Editing a nanobody against elongation factor Tu

The target is elongation factor Tu from Gammaproteobacteria, possibly a single domain of it: MSFTILAEVEVIKVEHKDCLARFASGARPTISYKGLEVSGSSFASCAINLGDVEEAFPGDKLEIEIGFLNPELHESLMYVGLEFGLYAGPWMIAKGTVSLLSNSI

The starting nanobody, numbered sequentially along its chain: QVQLVESGGGLVQAGGSLRLSCAASGSTEIADAMGWYRQAPGKQRDFLAVIYINGRTEYADSVKGRFTISRDNAKNTAYLQMNSLKVEDTAVYYCAAFLRLRFWKRYWGQGTQVTVSS

A model of the two together, with the target as the first chain:
Amino acid sequence: MSFTILAEVEVIKVEHKDCLARFASGARPTISYKGLEVSGSSFASCAINLGDVEEAFPGDKLEIEIGFLNPELHESLMYVGLEFGLYAGPWMIAKGTVSLLSNSI
Amino acid sequence: QVQLVESGGGLVQAGGSLRLSCAASGSTEIADAMGWYRQAPGKQRDFLAVIYINGRTEYADSVKGRFTISRDNAKNTAYLQMNSLKVEDTAVYYCAAFLRLRFWKRYWGQGTQVTVSS
Repeated sequence: MSFTILAEVEVIKVEHKDCLARFASGARPTISYKGLEVSGSSFASCAINLGDVEEAFPGDKLEIEIGFLNPELHESLMYVGLEFGLYAGPWMIAKGTVSLLSNSI
Repeated sequence: QVQLVESGGGLVQAGGSLRLSCAASGSTEIADAMGWYRQAPGKQRDFLAVIYINGRTEYADSVKGRFTISRDNAKNTAYLQMNSLKVEDTAVYYCAAFLRLRFWKRYWGQGTQVTVSS
């Protein structure tokens, strides 16, 4: 079982005609943690899982599970309460706060 | 569905102690983690502490050294020992339980009032 997190997120409206991102399970946005870098980068790849929710829309607040391509790079820097943004290209599509670390405990 | 029942709240003088309990029921599974939160009037709900099934803990900086989370896995119950209470600790305290069936879910208790008087 790979490391994942549970997080509370708020989906953000992107007012740009070229942004076609959908906030749905299986989407692969990038994640940027407040004041932290992953291997020297402010942004890292992740994947979202909305559970029983098929798709979320701007203004929605929900809890989601987030997984990572290289989970070990994220695990050591995370803590409950850590704030982050999710991005589609240059646009923030959600903001969130870590609720739980799923360490294979 | 999981149901959480908090107890142990009440009125206490500043400098005093309280121990909160939260029993999870309605599921045969032991919660993967249990946590405590609080919400003062007009404020958002704040994280205080979480304890994982293996005993690992995390605390918010604001309560380190004063609050201790523990759990009894056989009873599927979490506890929050609160020492050196301050008026600023006055809030409704909420228990949360985390379970991963198909995906992670957090379940909330109803809350218990803690009032710290000077």

Structures and outcomes alike are computed, not measured, with each effect reflecting how a prediction model rates the interface.

1. The first step changes the binder's R to D at position 100. In CDR3, R100 rests against target M1 and forms a salt bridge with target E65. The variant scores far below the starting design, which remains the incumbent. No reliable binding pose emerges, plausibly because a carboxylate repels the glutamate that arginine attracts.

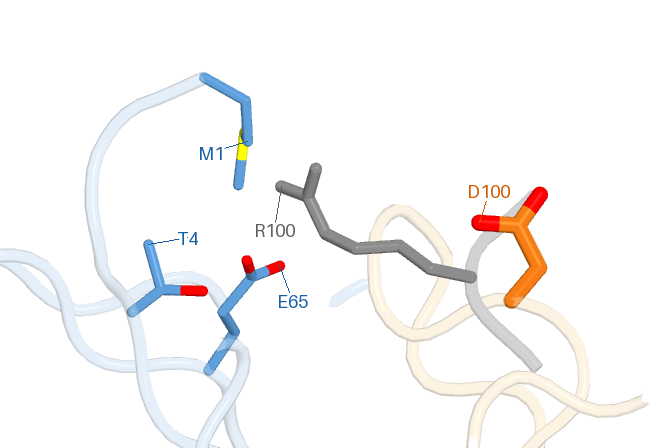
R to D at position 100, overlaid on the earlier pose, with the old side chain gray, the new one orange and target M1, T4 and E65 blue. Throughout, dashed lines are the polar contacts of just the one model drawn; a bond that most other predictions lack is treated as absent in the text.

2. Next comes F to L at position 98, where the CDR3 ring lies against target L6 and L100. This is expected to hurt badly. The model cannot place the variant with confidence. Leucine is still hydrophobic, so the ring's size or shape may matter.

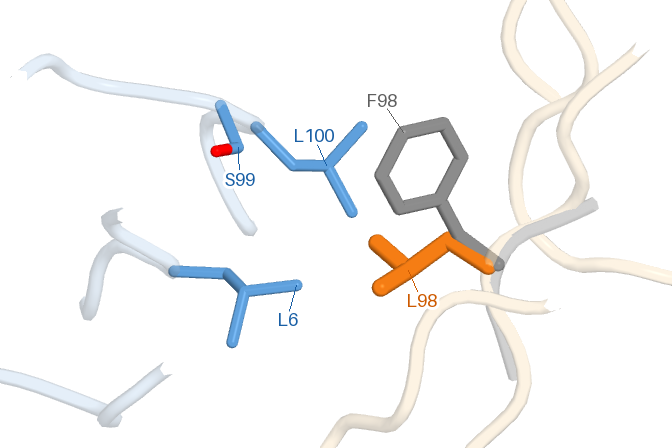
F to L at position 98, overlaid on the earlier pose, with target L6, S99 and L100.

3. In CDR2, the edit is N to R at position 54, whose asparagine only grazes target I105. It ranks better and becomes the incumbent. R54 now packs against I105, probably because its long aliphatic stem offers the isoleucine more nonpolar surface.

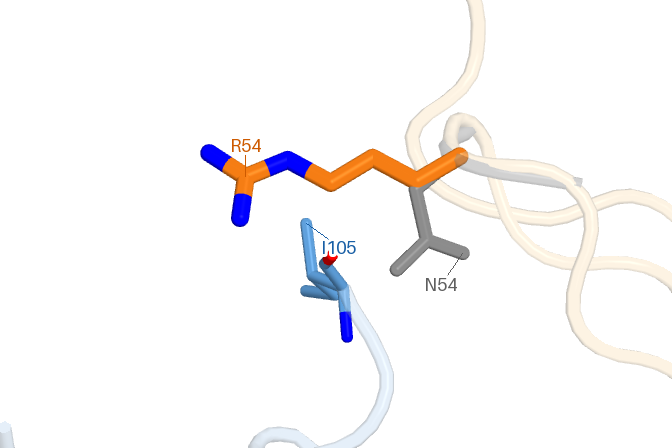
N to R at position 54, with target I105.

4. This step combines Y to L at position 52 with F to E at position 98. Binder Y52, in CDR2, contacts target L100 and S104 and hydrogen-bonds to the backbone of L101, while F98 covers target L6 and L100. The pair is predicted to be very harmful. The pose is uncertain. Losing a hydrogen bond and putting a charge beside leucines could both contribute, but their effects cannot be separated.

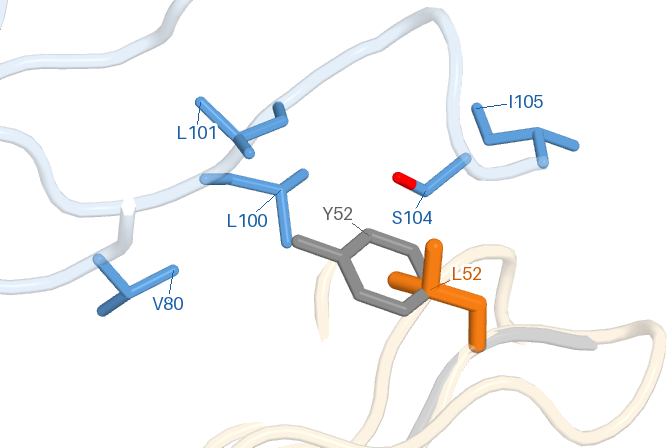
Y to L at position 52, overlaid on the earlier pose, with target V80, L100, L101, S104 and I105.

5. Two CDR3 edits come together: F to V at position 98 and R to L at position 102. The ring sits on target L6 and L100, and the arginine pairs with target D52. The result ranks far worse than the incumbent. No dependable complex is predicted; valine may be too short for the patch, and leucine cannot form a salt bridge.

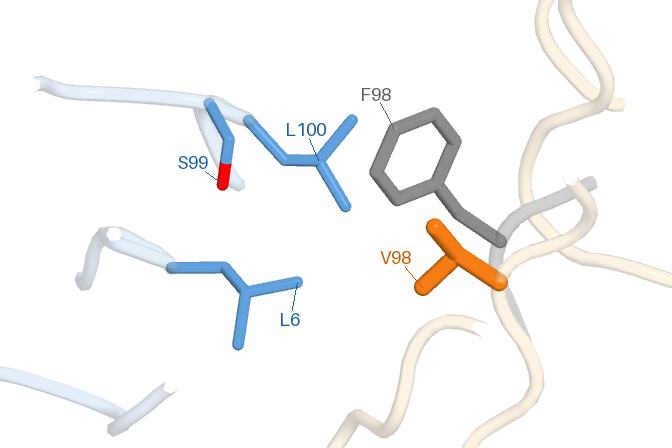
F to V at position 98 in the double variant, with target L6, S99 and L100.

6. Here F to V at position 98 is made alone, again replacing the ring on target L6 and L100. It scores far below the incumbent. The pose is again unresolved, so this edit suffices for a large loss without any change at position 102. With leucine also faring poorly, the patch seems to need a broad aromatic side chain.

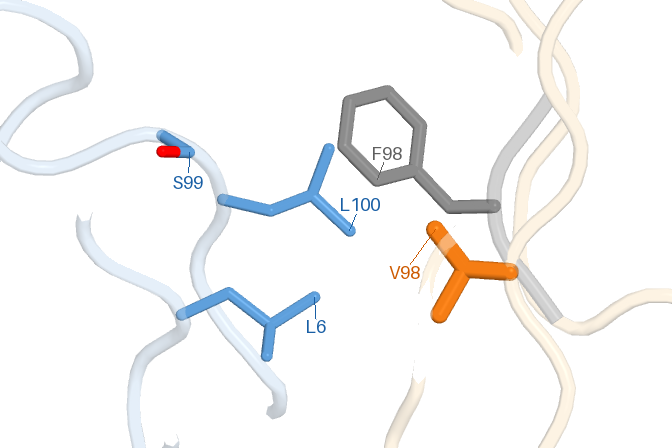
F to V at position 98, with target L6, S99 and L100.

7. The edits are R to Y at position 54 and R to Q at position 106. Binder R54 leans on target I105, while R106 in CDR3 forms salt bridges with target E8 and E63, packs against E63 and hydrogen-bonds to S99. Together they are expected to reduce affinity sharply. The model finds no convincing arrangement. Removing the charge that faces the glutamates is a likely cause, though the tyrosine could also contribute.

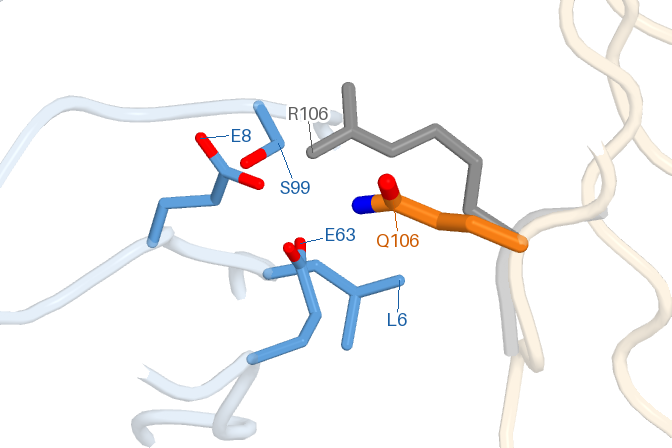
R to Q at position 106, with target L6, E8, E63 and S99.

8. This step pairs D to N at position 32 with R to G at position 100. In CDR1, D32 just brushes target I105, and R100 makes its salt bridge to target E65. The combination ranks far worse. Neither new residue keeps a stable contact. Binder A33 gains packing on target L100, but R102 and F103 lose their contacts with target D52, and W104 stops packing against E65. Glycine may loosen CDR3, although neither edit is isolated.

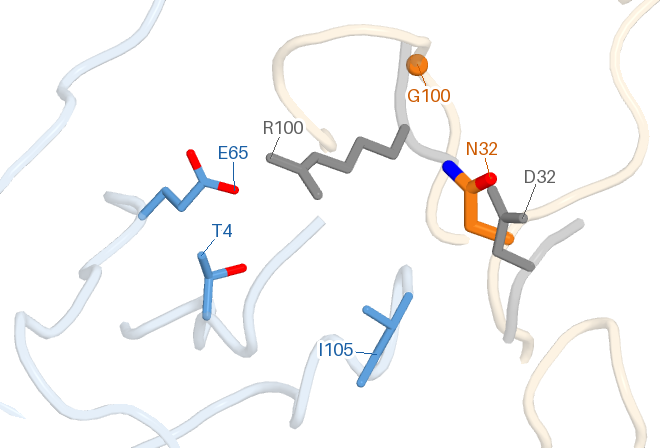
R to G at position 100 and D to N at position 32, with target T4, E65 and I105.

9. The edit R to T at position 100 replaces the same partner of target E65, this time alone. It is expected to hurt a great deal. T100 has no consistent target contact, and binder R102 loses its salt bridge to target D52. Aspartate, glycine and threonine all lack arginine's reach and positive charge, which may be what this position requires.

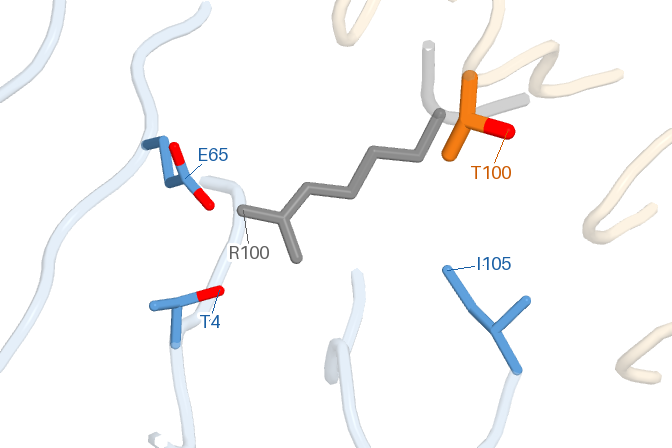
R to T at position 100, with target T4, E65 and I105.

10. Next are R to K at position 56 and K to R at position 105. In CDR2, R56 touches and hydrogen-bonds to target S104, whereas K105 in CDR3 has no regular partner. The pair scores above the incumbent, and both edits are carried forward. K56 keeps the S104 contacts, and R105 forms a salt bridge with target D52 as binder R102 loses its own. Binder D32 settles against target I105, while W104 leaves target S102. R105 may be better placed to meet D52, but neither edit can be credited alone.

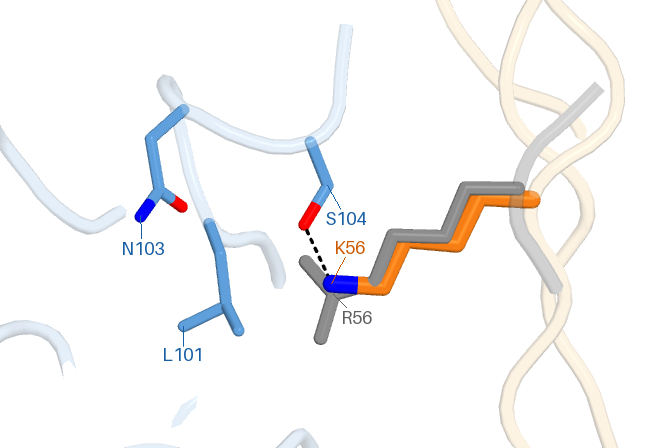
R to K at position 56, with target L101, N103 and S104.

11. This step makes Y to D at position 52. The tyrosine now lies against target L100, S104 and I105 and hydrogen-bonds to the L101 backbone. The edit is predicted to be strongly harmful. No trustworthy pose results, perhaps because a short, charged side chain suits this largely nonpolar surface poorly.

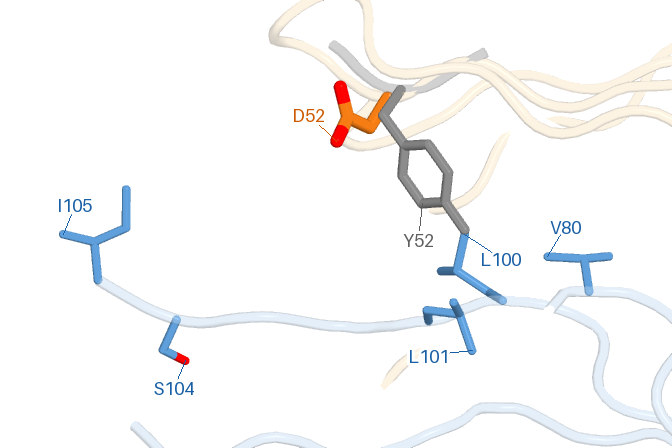
Y to D at position 52, with target V80, L100, L101, S104 and I105.

12. With Y to A at position 52, a methyl group replaces the side chain touching target L100, L101, S104 and I105. The variant ranks far worse. Its placement is also uncertain. Since alanine adds no charge, the common problem at this position is probably the loss of tyrosine's packing and hydrogen bond.

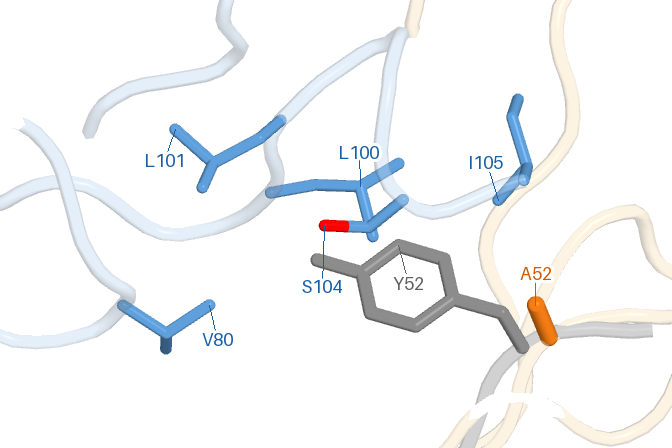
Y to A at position 52, with target V80, L100, L101, S104 and I105.

13. In CDR3, the edit is W to L at position 104. The tryptophan contacts target L6, E65, L100 and I105 and hydrogen-bonds to E65. The change is expected to enhance affinity, and the variant becomes the incumbent. L104 touches only target L6 and L100, and binder A33 gains packing on L100. Despite the lost hydrogen bond, a smaller hydrophobic group may let the binder sit more snugly on these leucines.

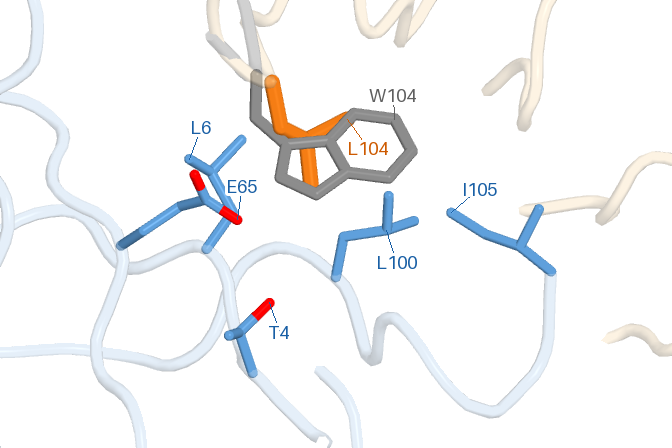
W to L at position 104, with target T4, L6, E65, L100 and I105.

14. Then comes L to H at position 104, replacing the leucine that meets target L6 and L100. It scores far below the incumbent. H104 lies against target E65 instead, and binder F98 loses contact with L6. The polar imidazole seems a poor match for the hydrophobic patch.

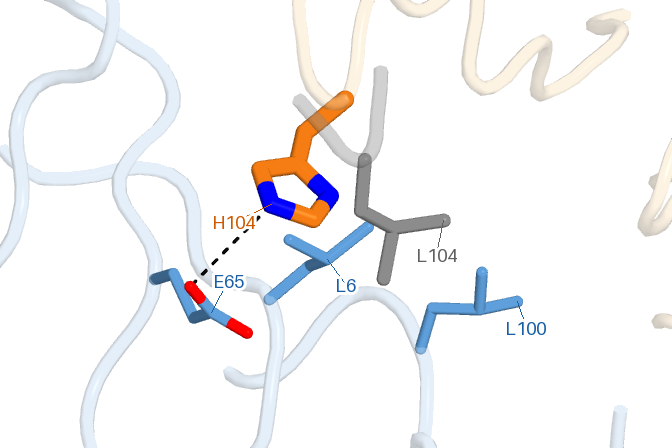
L to H at position 104, with target L6, E65 and L100.

15. The edit is R to F at position 102, where the arginine no longer has a stable target contact. This is expected to hurt. F102 finds no partner either. Binder Y52 gains packing on target L101 but loses it on S104, and binder D32 and I53 come away from target I105. The local contacts do not explain the result.

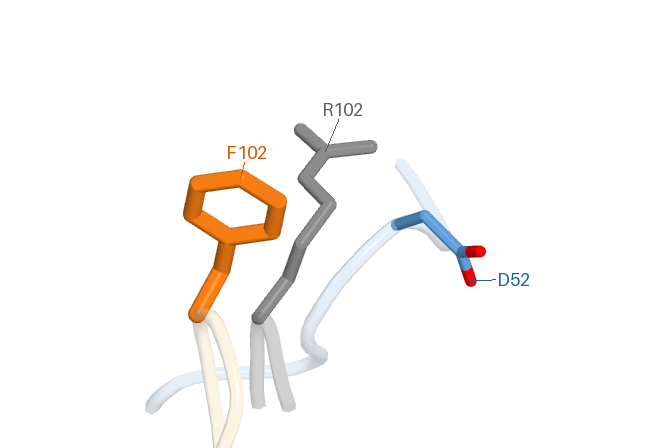
R to F at position 102, with target D52.

16. This step makes R to S at position 54, where arginine packs against target I105 and hydrogen-bonds to its backbone. The edit is predicted to be harmless, ranking about level with the incumbent, which is retained. S54 hydrogen-bonds to the backbone of target S104 instead, which may make up for the lost contacts.

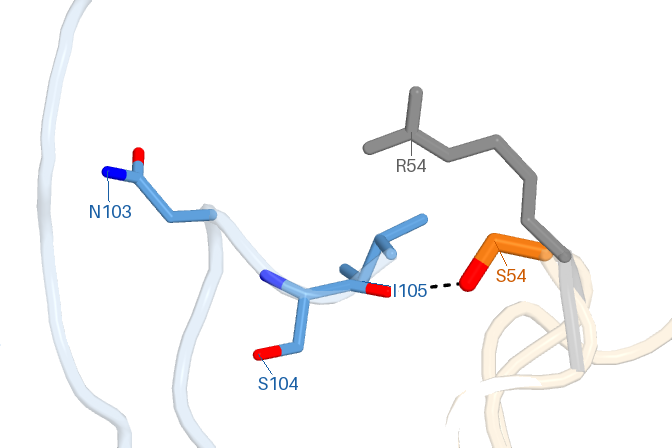
R to S at position 54, with target N103, S104 and I105.

The best design overall comes from step 13 and ranks far better than the start, with a confidently predicted interface. It carries N to R at position 54, R to K at position 56, W to L at position 104 and K to R at position 105.

Final sequence: QVQLVESGGGLVQAGGSLRLSCAASGSTEIADAMGWYRQAPGKQRDFLAVIYIRGKTEYADSVKGRFTISRDNAKNTAYLQMNSLKVEDTAVYYCAAFLRLRFLRRYWGQGTQVTVSS

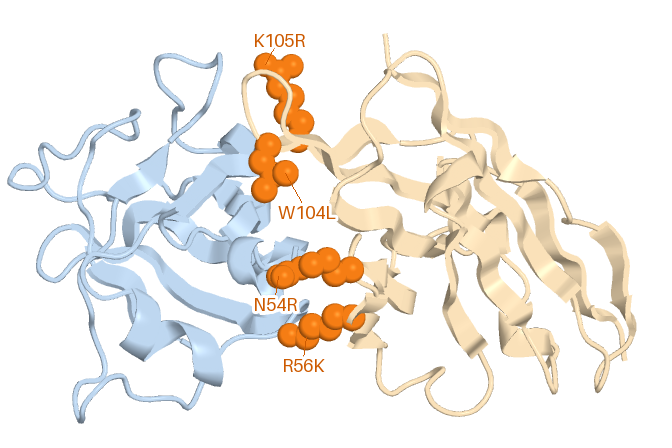
The whole final complex, with the target pale blue, the binder pale orange and side chains that differ from the start as orange spheres.

The predictions favor a binder that covers target L6 and L100 with hydrophobic groups: an aromatic F98, and leucine over tryptophan or histidine at position 104. Binder Y52 extends that cover and hydrogen-bonds to the target L101 backbone. Nearby, they favor arginines at binder positions 100 and 106, facing target E65 and the E8 and E63 pair respectively, though position 106 is changed only in a double edit. Binder A33 on target L100, F47 and E58 on target V80, and F103 on target G51 and D52 also belong to the modelled interface, but go untested.

Near target S104 and I105 there appears to be more freedom, with arginine or serine serving at binder position 54. K56 and R105 are favored as a pair, although the R105 salt bridge is not among the final contacts. The predictions argue against smaller or acidic side chains at binder positions 52, 98 and 100, against histidine at 104, and against phenylalanine at 102, even though that position has no steady contact in the final complex.